Target, a WYL domain-containing protein from Mesobacillus maritimus: MQNILVRAIEQQQLVQIIYLDANQKITQRIVRPYEINEKHLKGFCFLRKQVRLFKLDDILAVSPLRQTNKRLG

Starting antibody Fv: VH: EVQLVESGGGLVQPDGSLRLSCAVSGYTFGSFQLENWIRQTPGKGLEWVASVLGKGKTQYNPSVKGRITISRDGSKNTFYLQMNSLRAEDTAVYYCAKTTFIFEEPLIDVWGQGTLVTVSS VL: DIQLTQSPSSLSASVGDRVTITCRASKSLSDEGLNLLNWYQQKPGRAPKLLIYAASTLHSGVPSRFSGSGSGTHFTLTISSLQPEDFATYYCQQDVRTPLTFGQGTKVEIK

Structure prediction before any mutation:
Amino acid sequence: MQNILVRAIEQQQLVQIIYLDANQKITQRIVRPYEINEKHLKGFCFLRKQVRLFKLDDILAVSPLRQTNKRLG
Amino acid sequence: EVQLVESGGGLVQPDGSLRLSCAVSGYTFGSFQLENWIRQTPGKGLEWVASVLGKGKTQYNPSVKGRITISRDGSKNTFYLQMNSLRAEDTAVYYCAKTTFIFEEPLIDVWGQGTLVTVSS
Amino acid sequence: DIQLTQSPSSLSASVGDRVTITCRASKSLSDEGLNLLNWYQQKPGRAPKLLIYAASTLHSGVPSRFSGSGSGTHFTLTISSLQPEDFATYYCQQDVRTPLTFGQGTKVEIK
Repeated sequence: MQNILVRAIEQQQLVQIIYLDANQKITQRIVRPYEINEKHLKGFCFLRKQVRLFKLDDILAVSPLRQTNKRLG
Repeated sequence: EVQLVESGGGLVQPDGSLRLSCAVSGYTFGSFQLENWIRQTPGKGLEWVASVLGKGKTQYNPSVKGRITISRDGSKNTFYLQMNSLRAEDTAVYYCAKTTFIFEEPLIDVWGQGTLVTVSS
Repeated sequence: DIQLTQSPSSLSASVGDRVTITCRASKSLSDEGLNLLNWYQQKPGRAPKLLIYAASTLHSGVPSRFSGSGSGTHFTLTISSLQPEDFATYYCQQDVRTPLTFGQGTKVEIK
């Protein structure tokens, strides 16, 4: 999981994550990742249109997103 | 086209056990797939029971915690609800359902037909 | 937990009538600029069918006579001109936090 995020940061590539929010709700986010440390991923959240910190323990899945003009369905 | 079909309902004695199955078609299980069980009674109406995501992240309504387990079997395209220590209040129609993410919103969108579980008191 | 209370519990109406159903939440359903309240329709012996999500967004394939509005703790579902196929029970559902919860339902009957 962290290898996908590290590569996405280096390649300036979008990712999809499944994220457990503070309300215990399972959500999907599209993120441009900027930085990662032992506890957090910092990135731009396209849903909220702002930079956010994501707790790595709450990232339940991650997948790279292709750099095409993919429409969100 | 996504379709869900419940099976395994029926009459069961108090403190008994029952396993419900939901056969899925039109998609395969993966890390980005979220499945649910919702039940319905005349007294409590619609009640979310459990959800499962990916490799086994599970969530349960506190009302059923400890007695009910949701699981997936990708080789059979089927997910399950294992119910133990059944009580009269567990009598309900049980629906399986799939969450669809639309603009990053999780929506319980595709539902099965329901299966009746009756716990004789 | 977030409780949802619908009003009225039932109503009788004629084909062509305008029908309004309300849903009140015990806590705000606003989350980061969205109002996470969904509406479902259920006919006897059938599973619920999603009509509206995020308070006001019409789900695919749902007739335009259905509309939703509201924010915070107060929400409405409106059917602008009731059709024979709209006689059903309607439920609101919050998607802000677990446990996910539903309103008790509003039954719309033929007058």

The site is mostly β-strand. The target's I18, L20, I26 and L60 offer hydrophobic surface, D21 through K25 form a polar turn, and R29, R48 and R52 supply positive charge near L47. Residues are numbered sequentially along each chain. Every structure and every effect of a mutation here is inferred by computation, and none is measured. Each candidate is built from and compared with the incumbent, the best design so far.

Q: What does heavy-chain F101→L/E104→V do?

A: Predicted affinity decreases sharply. In the starting CDR-H3, F101 rests against the target's I18, T27 and Q28, while E104 lies along Q28 to I30 and hydrogen-bonds to the I30 backbone. The candidate cannot be placed reliably, so its contacts offer no explanation.

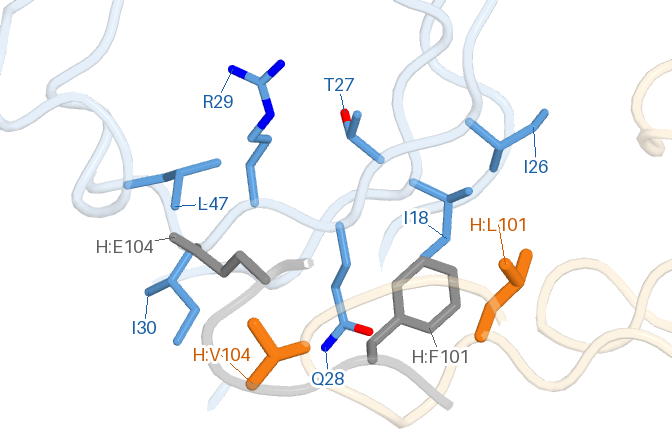
Heavy-chain F101→L/E104→V near the target's I18 and I26 to I30, with old side chains gray, new ones orange and target residues blue. Each close-up shows one of several predicted models, with close polar atoms joined by dashes; the description keeps to bonds found in a majority of the models.

Q: What about heavy-chain F101→L with light-chain D31→Q?

A: Predicted binding is again greatly reduced, and the pose is uncertain. Glutamine removes a negative charge near the target's D21, which ought to ease repulsion. Suspicion falls on the shared F101→L in this background, though it is not isolated.

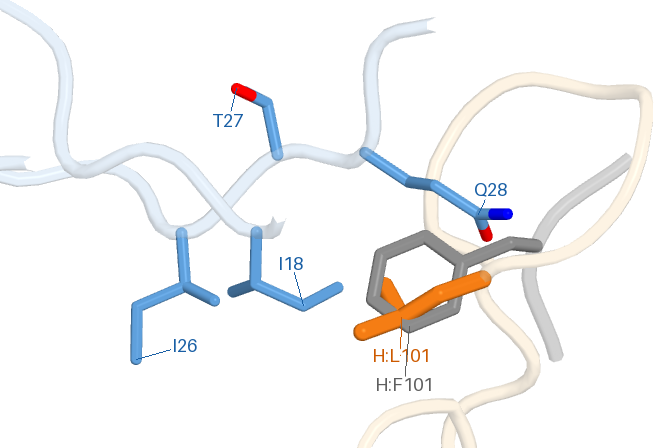
Heavy-chain F101→L laid onto the incumbent's pose, beside the target's I18, I26, T27 and Q28.

Q: How does heavy-chain F103→G with light-chain V96→E fare?

A: Predicted affinity increases, making this the incumbent. Heavy-chain 103 trades contact with the target's L72 for a backbone hydrogen bond to Q28. Its neighbor E104 lets go of the I30 backbone, pairs with the Q28 backbone and forms a salt bridge with R29. Light-chain 96, previously a glancing contact, now hydrogen-bonds to the target's N23. Glycine's flexibility may help CDR-H3 align with the strand, but either mutation could contribute.

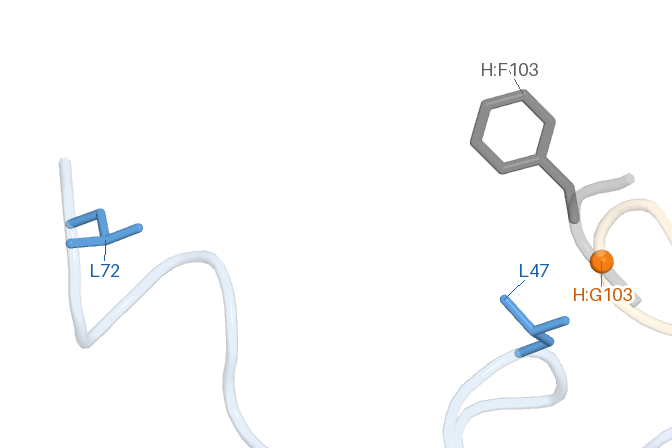
Heavy-chain F103→G with the target's L47 and L72.

Q: And heavy-chain S31→Y/F32→L with light-chain R97→G?

A: This is expected to reduce affinity severely, and no dependable pose emerges. Heavy-chain F32 spans two target strands, Q16 to I18 and A61 to S63, which a smaller leucine may struggle to cover. The candidate also adds bulk at the lightly engaged S31 and removes the R97 side chain that meets the target's N23.

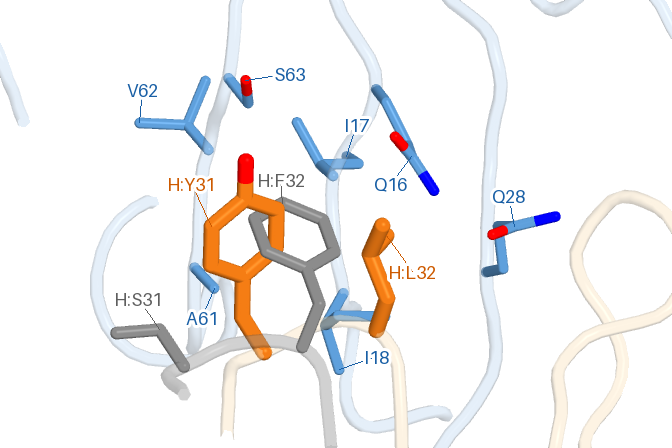
Heavy-chain S31→Y/F32→L laid onto the incumbent's pose, near the target's Q16 to I18 and A61 to S63.

Q: What happens with heavy-chain E104→V and light-chain D31→F/T98→N?

A: Predicted binding is improved, and all three carry forward. Heavy-chain V104 gives up salt bridges with the target's R29 and R48, but keeps the Q28 backbone bond and sits against T27 and L47. Light-chain F31 replaces a charge near the target's D21 with a ring against K25, T27 and L47, while N98 only grazes Q24. Nonpolar packing here plausibly outweighs the lost charge pairs.

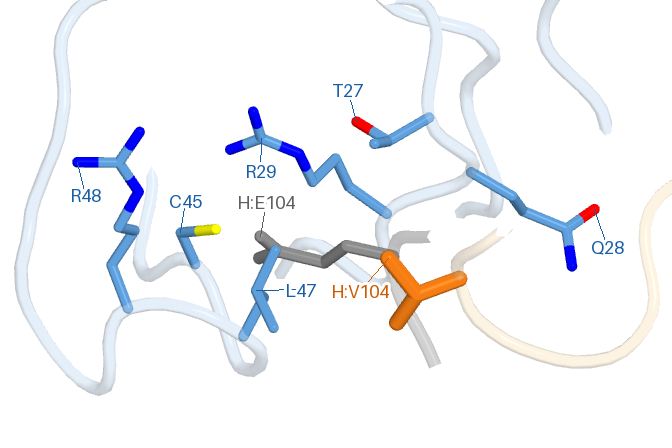
Heavy-chain E104→V among the target's T27, Q28, R29, L47 and R48.

Q: What follows from heavy-chain L53→K/V104→I with light-chain F31→Y?

A: Predicted affinity drops steeply, with no trustworthy pose. Heavy-chain L53 nestles among the target's L20, I26 and L60, an unwelcoming place for lysine's charge. The other mutations enlarge side chains already touching the target's T27 and L47, so crowding is also possible.

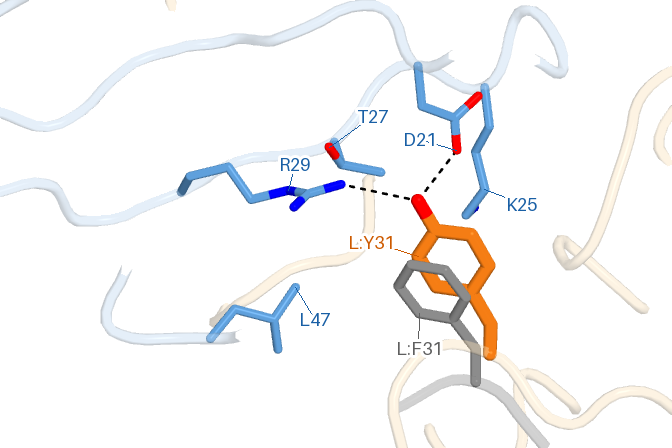
Light-chain F31→Y near the target's D21, K25, T27 and L47.

Q: How about heavy-chain K57→F/F101→L/P106→T?

A: The trio is expected to enhance affinity and becomes the incumbent. In CDR-H2, F57 loses lysine's salt bridge to the target's D58 but adds I26 to its contacts with L20 and L60, a natural setting for an aromatic ring. L101 keeps only the target's I26 and Q28, and position 106 remains peripheral. The backbone bonds shift too, with G103 pairing with the target's Q28 and V104 bonding to K25. Evidently F101→L is tolerable in this company.

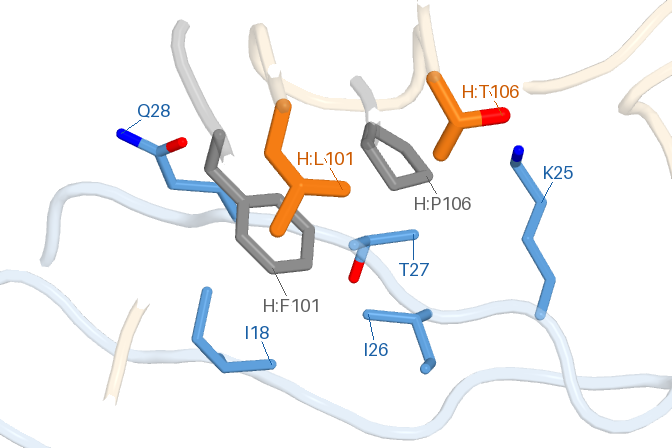
Heavy-chain F101→L/P106→T beside the target's I18 and K25 to Q28.

Q: What is the effect of heavy-chain F29→L/I102→Y?

A: Predicted binding is essentially unchanged, so the incumbent stays. Position 29 makes no lasting target contact with either residue, and position 102 loses only a faint touch on the target's Q28.

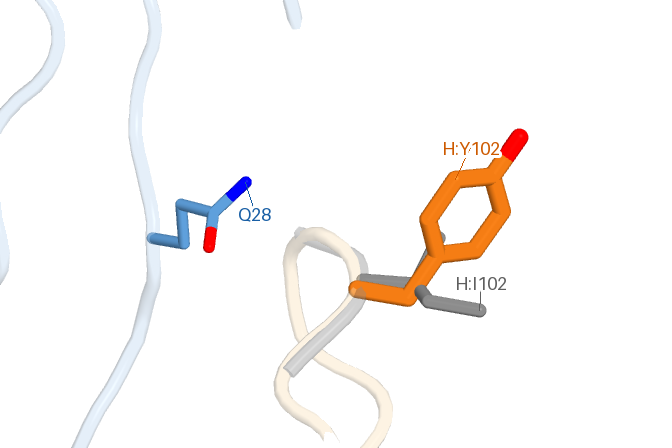
Heavy-chain I102→Y with the target's Q28.

Q: Where does heavy-chain S31→L/G103→L/V104→E with light-chain F31→Y lead?

A: To a large decrease in predicted affinity and an unresolved pose. Leucine may hinder the pairing of heavy-chain G103 with the target's Q28 backbone, and glutamate puts a charge where V104 meets T27. Heavy-chain S31 is barely engaged, whereas light-chain F31 lies against the target's D21 and K25. No single cause can be picked out.

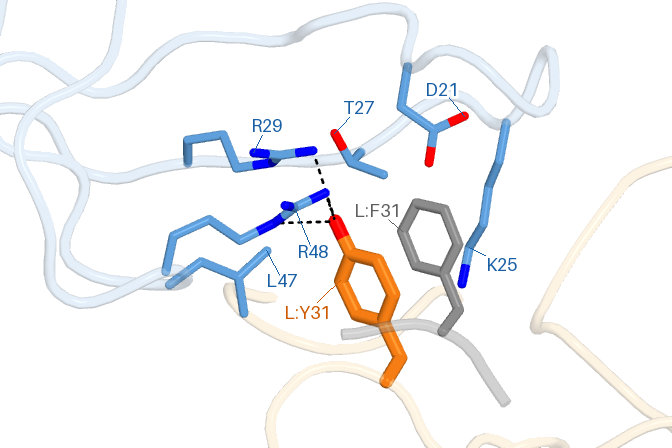
Light-chain F31→Y with the target's D21, K25, T27, R29, L47 and R48.

Q: What about heavy-chain F32→Y/G103→D/V104→P with light-chain N98→L?

A: Predicted binding is heavily reduced, and the complex cannot be modelled with confidence. Tyrosine brings a hydroxyl into the broad patch under heavy-chain F32. Aspartate and proline could distort the CDR-H3 stretch bonded to the target's Q28 and K25, especially as proline lacks a backbone NH. Light-chain N98, which pairs with the target's N23 backbone, changes too.

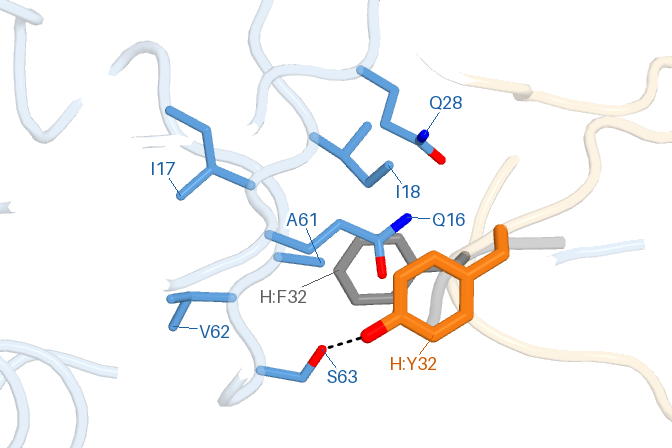
Heavy-chain F32→Y by the target's Q16 to I18 and A61 to S63.

Q: How does heavy-chain L101→Y/V104→Q with light-chain R97→S compare?

A: Predicted affinity decreases markedly. Heavy-chain Y101 reaches the target's I18 but leaves I26, and Q104 abandons K25 and T27 for L47. Light-chain S97 still meets the target's N23, but F31 and L36 lose their packing against K25. New polar contacts appear, yet apparently do not make up for the looser fit along the strand.

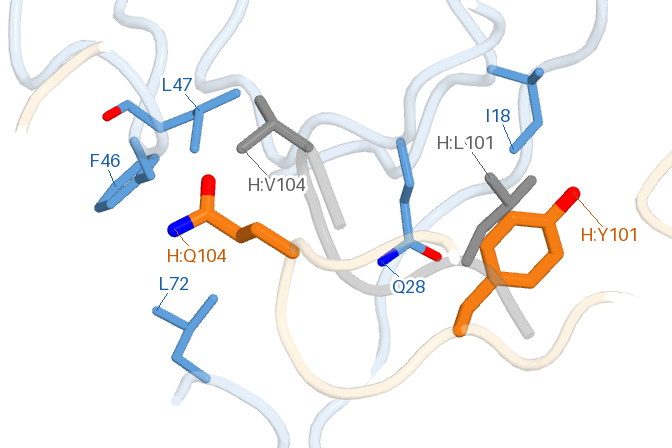
Heavy-chain L101→Y/V104→Q near the target's I18, Q28 and L47, with the old binder laid onto the new pose.

Q: What comes of heavy-chain F32→L/G103→P with light-chain F31→L/D95→E?

A: These are expected to reduce affinity substantially. Heavy-chain L32 retains only the target's I18 from the two-strand patch, and P103 loses the Q28 backbone bond. Light-chain L31 keeps the target's K25 but not D21. E95 gains a salt bridge to that lysine, seemingly too little to offset the losses.

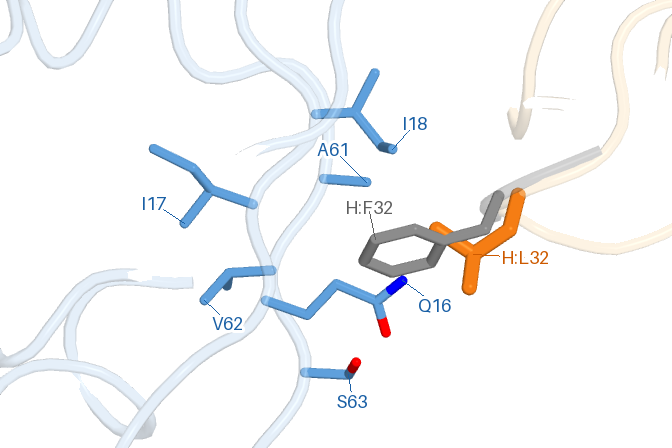
Heavy-chain F32→L with the target's Q16 to I18 and A61 to S63.

Q: And heavy-chain F29→L/I102→Y together with light-chain S30→I/L100→P?

A: Predicted affinity increases, and this candidate takes over as incumbent. Heavy-chain Y102 just brushes the target's Q28, and the other three make no stable target contact before or after. Heavy-chain L101 shifts from the target's Q28 to I18. Since the heavy-chain pair was neutral alone, the light-chain pair is implicated, perhaps through loop shape, but the contacts do not explain the gain.

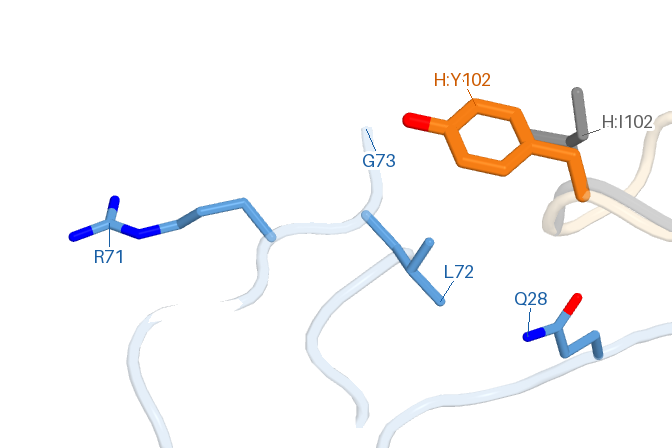
Heavy-chain I102→Y with the target's Q28, R71, L72 and G73.

Q: What does heavy-chain S31→D/I108→L do?

A: It leaves predicted binding about where it was, and is not kept. Position 31 skims the target's A61 either way, and 108 stays out of contact. Heavy-chain L101 slips off the target's I18 at no evident cost.

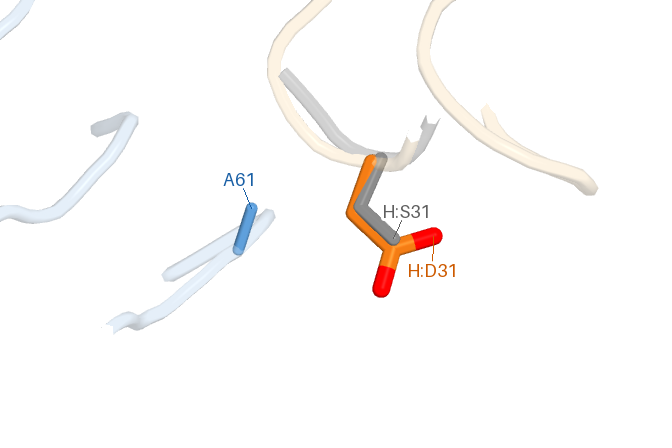
Heavy-chain S31→D beside the target's A61.

Q: How does heavy-chain L101→I with light-chain F31→I perform?

A: Predicted binding is reduced. Heavy-chain I101 moves from the target's hydrophobic I18 and I26 to the more polar T27 and Q28. Light-chain I31 hardly reaches the target's K25, and E32 loses its salt bridge to R29. Isoleucine branches close to the backbone and may fit these spots less well.

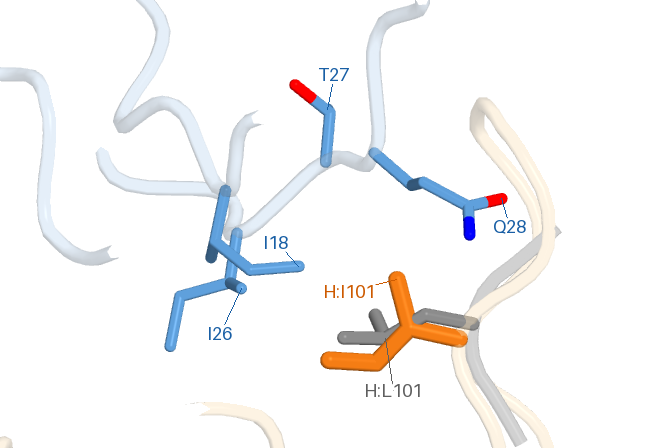
Heavy-chain L101→I with the target's I18, I26, T27 and Q28.

Q: What about heavy-chain L34→Y/L101→K/G103→R?

A: Predicted affinity falls a long way, and no credible pose remains. Both leucines touch the target's I26, so tyrosine may crowd that spot while lysine brings charge to it. Arginine replaces the glycine paired with the target's Q28 and adds positive charge near an already basic surface.

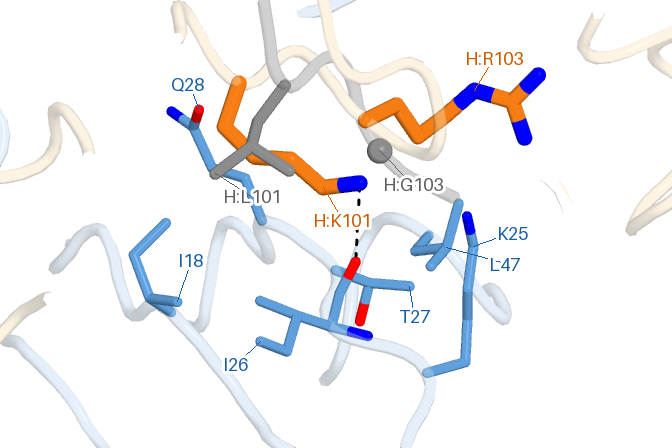
Heavy-chain L101→K/G103→R near the target's I18, K25 to Q28 and L47.

The best design overall carries heavy-chain F29→L/K57→F/F101→L/I102→Y/F103→G/E104→V/P106→T and light-chain S30→I/D31→F/V96→E/T98→N/L100→P. Its interface is confidently modelled, and its predicted binding is greatly improved over the start.

Final sequence: VH: EVQLVESGGGLVQPDGSLRLSCAVSGYTLGSFQLENWIRQTPGKGLEWVASVLGKGFTQYNPSVKGRITISRDGSKNTFYLQMNSLRAEDTAVYYCAKTTLYGVETLIDVWGQGTLVTVSS VL: DIQLTQSPSSLSASVGDRVTITCRASKSLIFEGLNLLNWYQQKPGRAPKLLIYAASTLHSGVPSRFSGSGSGTHFTLTISSLQPEDFATYYCQQDERNPPTFGQGTKVEIK

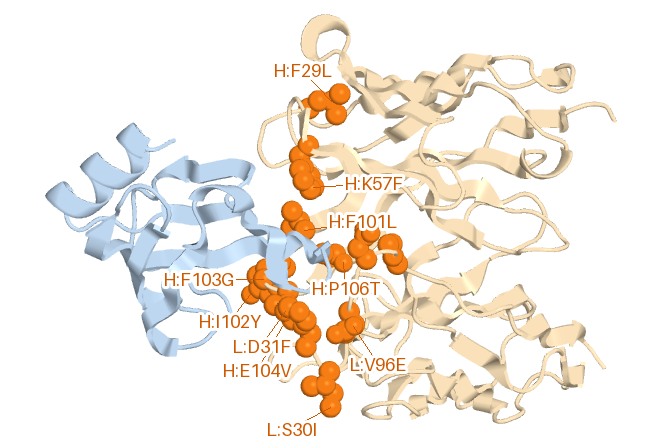
The whole final complex, with the target pale blue, the binder pale orange and side chains that differ from the start as orange spheres.

The predictions favor hydrophobic cover for this target's strands. Heavy-chain F32 spans the target's Q16 to I18 and A61 to S63, while heavy-chain L34, L53, F57 and L101 cover I18, L20, I26 and L60. In CDR-H3, they favor glycine at 103 and a compact valine at 104, whose backbones bond to the target's Q28 and K25.

On the light chain, the favored design sets the F31 ring against the target's D21 and K25, and E32 against R29, R48 and R52. Light-chain D95, R97 and N98, along with heavy-chain Q59, hold the turn from N23 to K25.

The predictions argue against putting charge on the hydrophobic patch, giving up glycine at heavy-chain 103, or replacing the phenylalanines at heavy-chain 32 and light-chain 31. Extra salt bridges do not appear to compensate for lost packing. Because every candidate changes several residues, these preferences are inferences from combinations.